# Fitting a nanobody to a gibberellin 3-beta-dioxygenase 1-like protein

How can a binder cover greasy side chains while satisfying the charged and polar groups beside them? This site on a gibberellin 3-beta-dioxygenase 1-like protein from Pentapetalae poses that problem, mixing leucines and aromatic rings with aspartates, arginines and exposed backbone.

Target: MEEHMNSTDYLLRVMKYKGPQTSDPKIGLLTHTDQSIFTILYQNEVGGLEVLTKDEKWISYNPSPNSFVVMSGDSLHAWSNGRLHSPLHRVMMSGNETRYCVALFTIPKDGCIIKAPEELVDEEHPLLYKPFDFAELLNYRYSEKGLRDKNVLRAYCGV

Starting nanobody: DVQLVESGGGLVHPGGSLRLSCAASGRISRTYRMGWFRQAPGKDREFVAAISWGSGSTYYADSVQGRFTISRDNDKNSVYLQMNSLKPEDTAVYYCAAILLLLSRPDIALARYWGRGTQVTVSS

This is the structural model for those sequences.
Amino acid sequence: MEEHMNSTDYLLRVMKYKGPQTSDPKIGLLTHTDQSIFTILYQNEVGGLEVLTKDEKWISYNPSPNSFVVMSGDSLHAWSNGRLHSPLHRVMMSGNETRYCVALFTIPKDGCIIKAPEELVDEEHPLLYKPFDFAELLNYRYSEKGLRDKNVLRAYCGV
Amino acid sequence: DVQLVESGGGLVHPGGSLRLSCAASGRISRTYRMGWFRQAPGKDREFVAAISWGSGSTYYADSVQGRFTISRDNDKNSVYLQMNSLKPEDTAVYYCAAILLLLSRPDIALARYWGRGTQVTVSS
Repeated sequence: MEEHMNSTDYLLRVMKYKGPQTSDPKIGLLTHTDQSIFTILYQNEVGGLEVLTKDEKWISYNPSPNSFVVMSGDSLHAWSNGRLHSPLHRVMMSGNETRYCVALFTIPKDGCIIKAPEELVDEEHPLLYKPFDFAELLNYRYSEKGLRDKNVLRAYCGV
Repeated sequence: DVQLVESGGGLVHPGGSLRLSCAASGRISRTYRMGWFRQAPGKDREFVAAISWGSGSTYYADSVQGRFTISRDNDKNSVYLQMNSLKPEDTAVYYCAAILLLLSRPDIALARYWGRGTQVTVSS
């Protein structure tokens, strides 16, 4: 626990998505997974966040007062040996209203190796991802080759 | 903490060139892009150019593509912006920033560390 806390960086930011001024949905943020450990979101009443479930159904998150959205990222998915899902998600905007979102991004620091604990690997849950350097994965992800991969984590470090 | 210090700003005639430098006081993580935003009076701060610190991949705003070149020197902990064919609309305060590598395109919301800025003025 303490080692992991010292290996983590944090960014708290406000994000703004202007309404497209049309009733037809427009992409505010393209479909992706977060490369983080986890992301915490708090947003105003204007919706737009959509998450793909493991059953491959898109669900729309309806904003609610005093609630937060917590999503596992690729790092936590790999560390948990697949026990935590890193969902594909996007932002779809319509109408005239602006969406505001406050996000806490938690990311491994440079030099961090993501490795599933031995306790999470057994005959029923074989290792899914080879240990990897987080910063190297990030730089691969946004290289020309990485941008073409549909499942970057499996392509880079799948067992 | 990383401290970023810009230099190289100044006054130049249209069509001229300037080279901006940004020196970092601490180790720049490979989880960042280093880059430049600019802010003209009365306008929002806007993205100009960035380079991934680990891979060296570059990104440019459409308004500067082909005229500006970003580069890095990892040994000197520095990033540079060569600005050619300068226009009056390039007049702004230019800010160096460290931007988390979490989206394909650099986003101001992901900028963690900022320099104080350097003035670039393009006028006859």

All structures and outcomes here come from computation, not measurement. Numbering is sequential along each chain, rather than by an antibody scheme. Mutations are always in the binder and are made on the running best.

## Design 1

Problem: Leu100 in CDR3 lies against target Leu11 and Ile107, while Arg112 forms a salt bridge with target Asp9. Would the L100W/R112V variant be predicted to bind more weakly than the start, or more strongly?

Solution: Far more weakly, most likely, and no reliable pose emerges. Tryptophan's bulk or the missing charge could be responsible.

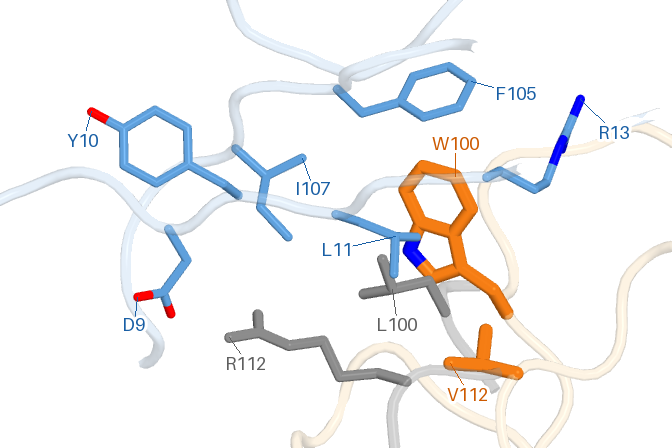
L100W and R112V (old side chains gray, new orange) near target Asp9, Leu11 and Ile107 (blue). Dashes in these pictures mark polar contacts in a single prediction; some don't hold up in repeat predictions, and the text doesn't count them.

## Design 2

Problem: Ser55 in CDR2 hydrogen-bonds through its backbone to target Asn139, and Arg112 pairs with target Asp9. After S55N and R112K, does predicted binding go down?

Solution: No, it goes up, and this becomes the running best. Asn55 hydrogen-bonds to the backbone of target Asn139, while Lys112 keeps arginine's contacts with target Asp9, Tyr10 and Leu11. Such similar contacts leave the gain unexplained.

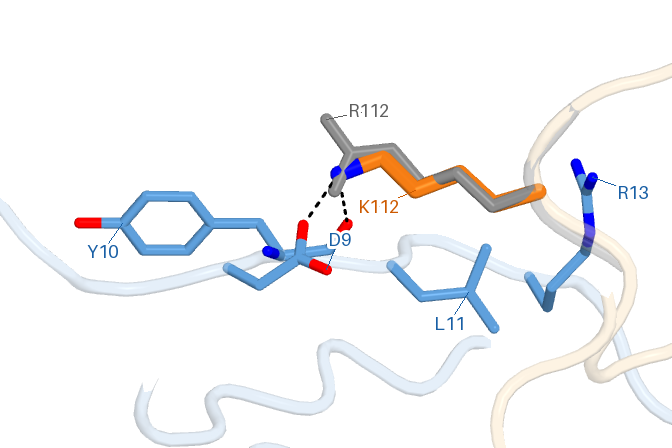
R112K beside target Asp9, Tyr10 and Leu11.

## Design 3

Problem: Leu101 rests on target Leu138, Asn139 and Tyr142, and Ala109's backbone bonds to target Arg13. Is predicted binding preserved with L101K and A109Y?

Solution: No, it is greatly reduced. Lys101 hydrogen-bonds to target Asn139 and Tyr109 reaches target Met15 and Lys16, but binder Arg30 loses its bond to Asn139. Placing a charge against hydrophobic side chains may cost more than the additions repay.

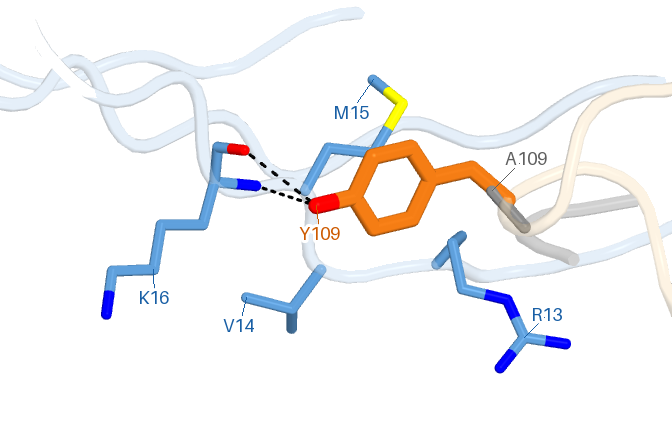
A109Y beside target Arg13, Met15 and Lys16.

## Design 4

Problem: Leu100 touches target Leu11 and Ile107, whereas Leu103 only grazes target Tyr142. Would L100F with L103W weaken or strengthen predicted binding?

Solution: Probably neither, so the running best stands. Phe100 adds target Asp9, Tyr10 and Phe105, and Trp103 reaches target Leu29, His32 and Phe105. Binder Leu110 loses target Leu11, perhaps offsetting these gains.

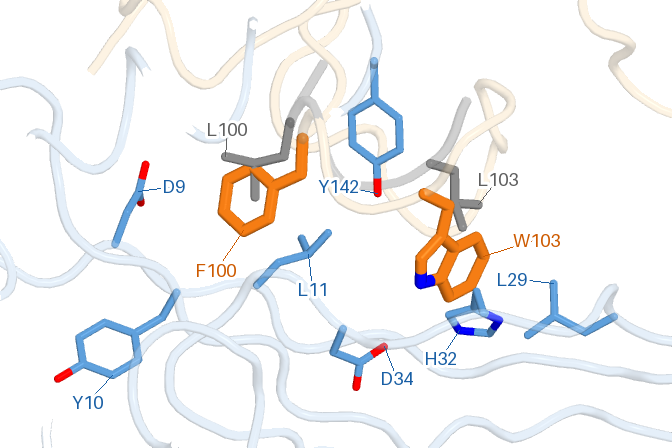
L100F and L103W near target Leu11, Leu29 and His32.

## Design 5

Problem: Tyr32 in CDR1 hydrogen-bonds to target Asp9, and Ala109's backbone to target Arg13. Does modelled binding fall after Y32H and A109Y?

Solution: Yes, sharply, with no dependable pose. Histidine may be too short to reach Asp9, though A109Y, shared with Design 3, is also suspect.

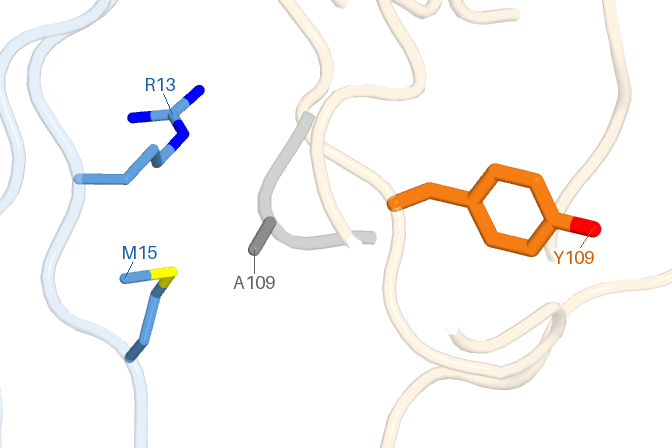
A109Y laid onto the earlier pose, near target Arg13 and Met15.

## Design 6

Problem: Arg30 forms salt bridges with target Asp110, Asp133 and Glu136, while Leu102 sits against target Phe105 and Ile107. Is binding expected to survive R30S and L102I?

Solution: No, it is predicted to drop steeply, and the binder's placement is uncertain. Serine gives up the charge, and isoleucine's branch near the backbone may hinder packing.

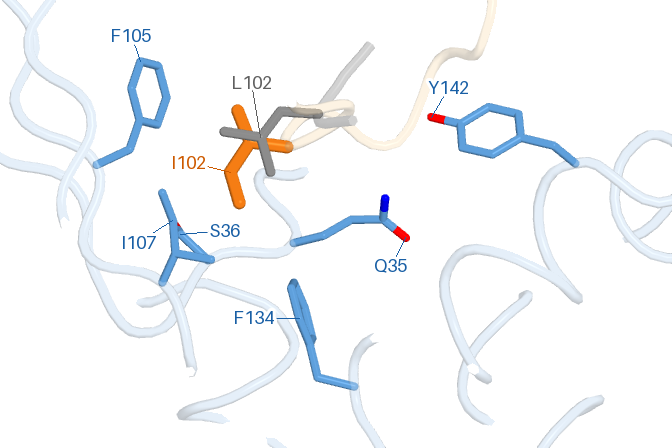
L102I near target Phe105, Ile107 and Tyr142.

## Design 7

Problem: Arg30 faces the same acidic cluster, and Tyr32 bonds to target Asp9. Would R30Y with Y32E make predicted binding weaker or stronger?

Solution: Much weaker, most likely. In a different pose, Tyr30 lies against target residues including Ile107 and Phe134, and Glu32 pairs with target Arg13. Repulsion between Glu32 and target Asp9 may disfavor the earlier arrangement.

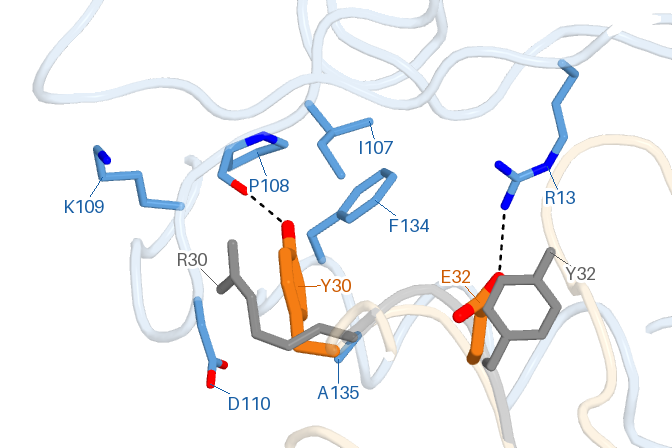
R30Y and Y32E near target Arg13, Ile107 and Phe134, with the old binder laid onto the new pose.

## Design 8

Problem: Arg30 pairs with the target's acids, and Leu101 covers target Leu138 and Tyr142. After R30Y and L101A, does computed binding decline?

Solution: Yes, greatly, and no convincing pose remains. Alanine probably leaves the helix uncovered, but the tyrosine could also contribute.

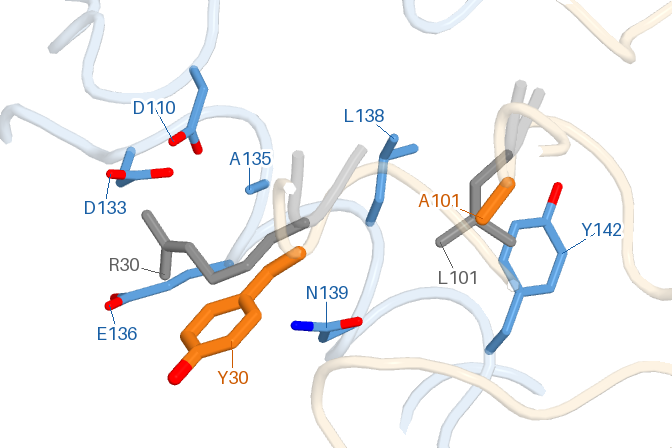
R30Y and L101A near target Asp110, Leu138 and Tyr142.

## Design 9

Problem: Besides its salt bridges, Arg30 makes backbone bonds to target Asp110 and Asn139. Leu100 contacts target Leu11 and Ile107. Is predicted binding preserved with R30N and L100Q?

Solution: Preserved and improved, giving a new running best. Asn30 keeps the backbone bond to target Asp110, and Gln100 still touches target Leu11. The pose shifts: binder Tyr32 and Asn55 lose their hydrogen bonds, while binder Arg33 gains bonds to target Asn139 and Tyr142. This network may outweigh the lost salt bridges, although neither mutation can be credited alone.

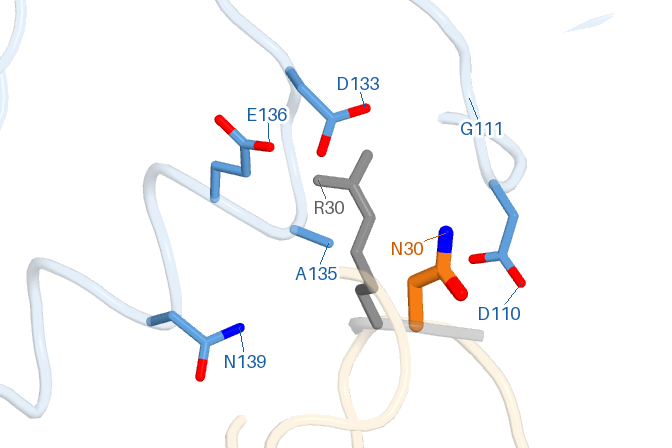
R30N near target Asp110, Asp133 and Glu136.

## Design 10

Problem: Arg105's backbone bonds to target Tyr142, and Pro106 nestles against target Leu29, Leu30 and His32. Would the R105N/P106I variant be expected to bind more weakly or more strongly?

Solution: Far more weakly, the prediction says. Asn105 only brushes Tyr142, and Ile106 finds no lasting contact. Proline's rigid ring may have held the loop in shape.

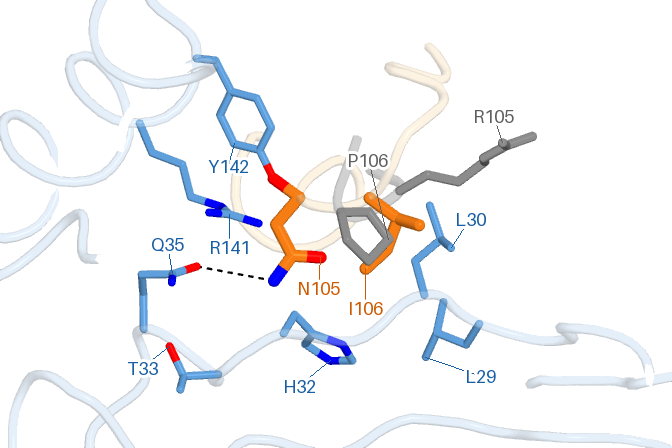
R105N and P106I near target Leu29, His32 and Tyr142.

## Design 11

Problem: Arg27 forms a salt bridge with target Asp110, which Ser29 scarcely reaches. Does predicted binding go down after R27Y and S29H?

Solution: Yes, a long way. Both new residues hydrogen-bond to Asp110, and His29 also to target Asp9, but these bonds may be poor substitutes for a charge pair.

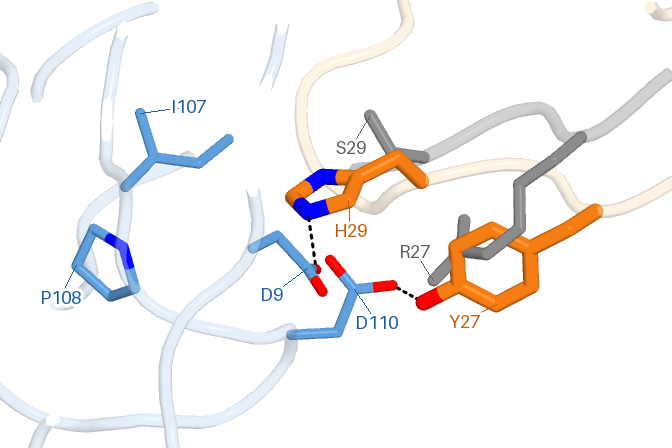
R27Y and S29H near target Asp9 and Asp110.

## Design 12

Problem: Leu102 now contacts target Leu11, Ile107 and Leu138, and Arg105 bonds to target Tyr142. Is modelled binding maintained with L102F and R105T?

Solution: No, it is reduced. Phe102 touches more of the target, including Phe105 and Phe134, but Thr105 hardly meets Tyr142, and binder Arg33 loses its hydrogen bonds. Despite gains elsewhere, the larger ring may unsettle that network.

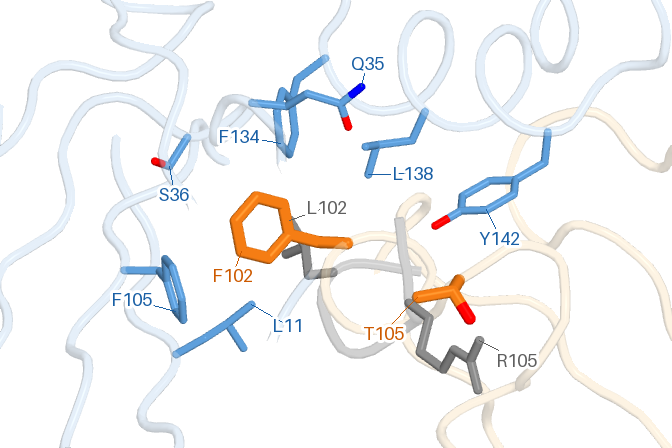
L102F and R105T near target Phe105, Phe134 and Tyr142.

## Design 13

Problem: Arg33 bonds to target Asn139 and Tyr142, while Leu102 sits among target Leu11, Ile107 and Leu138. Would R33F with L102N lower or raise predicted affinity?

Solution: Lower it greatly, most likely, leaving no trustworthy pose. Phenylalanine cannot donate arginine's hydrogen bonds, and asparagine probably suits the greasy patch poorly.

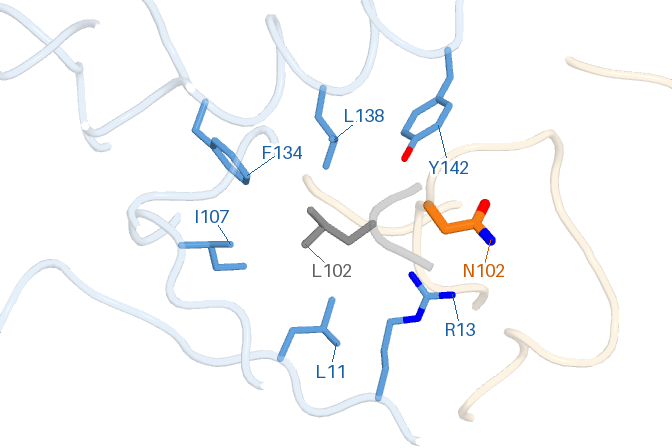
L102N near target Leu11, Ile107 and Leu138.

## Design 14

Problem: Leu102 occupies that patch, and Leu103 leans on target Leu11 and Arg13. After L102D and L103D, does computed binding drop?

Solution: Yes, severely, and the pose is unresolved. Stripping water from adjacent carboxylates is probably too costly, even with Arg13 nearby.

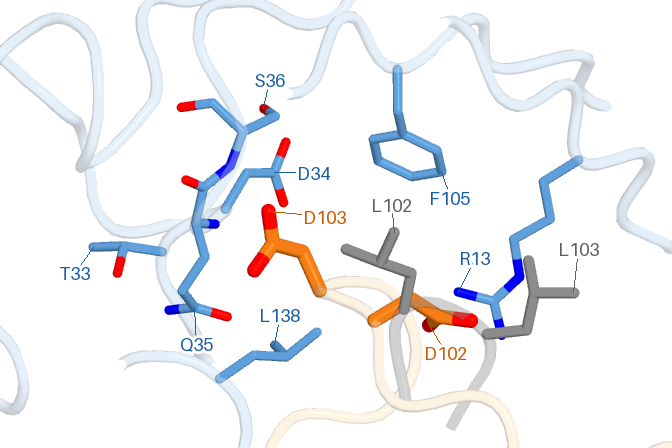
L102D and L103D laid onto the earlier pose, near target Arg13, Phe105 and Leu138.

## Design 15

Problem: Asn30 bonds to target Asp110, and Thr31 tucks against target Phe134, Ala135 and Leu138. Does predicted binding hold up with N30Y and T31D?

Solution: No, it is much reduced, with no clear pose. Aspartate may be ill suited to this nonpolar surface, and every design with Tyr30 has fared badly, though always alongside another mutation.

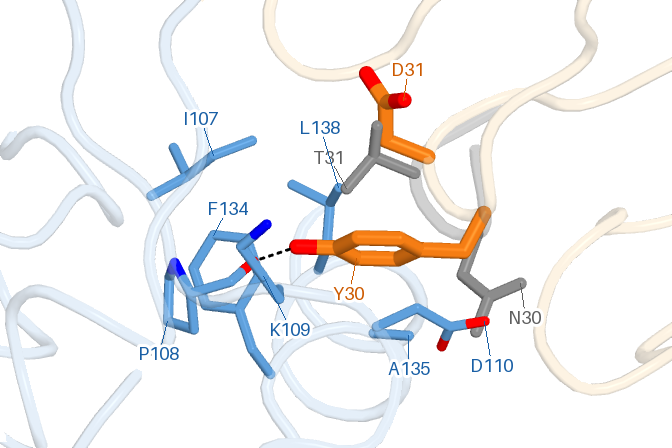
N30Y and T31D near target Asp110, Phe134 and Leu138.

## Design 16

Problem: Leu101 lies on target Leu138, Asn139 and Tyr142, while Ile108 skims target Tyr142 and Leu147. Would L101V with I108Y give weaker or stronger predicted binding?

Solution: Far weaker, most likely, and the binder cannot be placed reliably. Valine may fall short of the helix, or tyrosine may crowd it.

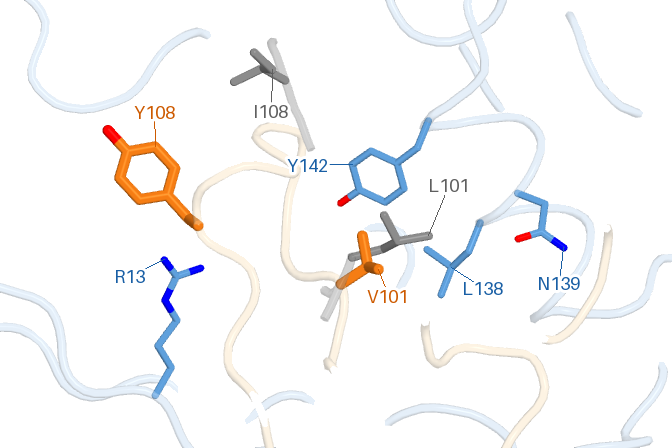
L101V and I108Y near target Leu138, Asn139 and Tyr142.

## What this target wants

The best overall is Design 9, carrying R30N, S55N, L100Q and R112K. It is predicted to bind far better than the start, with moderate confidence in its interface.

Final sequence: DVQLVESGGGLVHPGGSLRLSCAASGRISNTYRMGWFRQAPGKDREFVAAISWGNGSTYYADSVQGRFTISRDNDKNSVYLQMNSLKPEDTAVYYCAAIQLLLSRPDIALAKYWGRGTQVTVSS

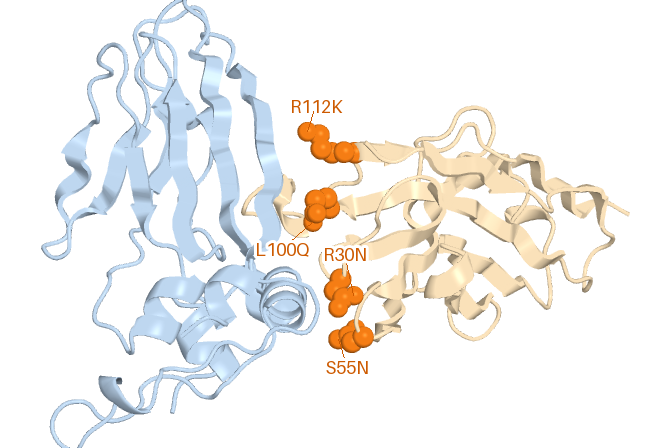
The final complex, with the target pale blue, the binder pale orange and mutated side chains as orange spheres.

Because mutations came in pairs, preferences at single positions are inferences. The predictions favor a hydrophobic CDR3, with leucines at 101 to 103 covering target Leu11, Ile107, Leu138 and Tyr142, and Pro106 against target Leu29, Leu30 and His32. In CDR1 they favor Arg27 pairing with target Asp110, a small neutral Thr31 against target Phe134, and Arg33 donating hydrogen bonds to target Asn139 and the Tyr142 backbone. Neutral amides suit binder positions 30 and 100 when introduced together.

The predictions disfavor charge at binder positions 31 and 101 to 103, shorter side chains at 101, and tyrosine at 30 or 109. Extra aromatic contacts alone are no sign of improvement, particularly when existing hydrogen bonds or salt bridges are lost.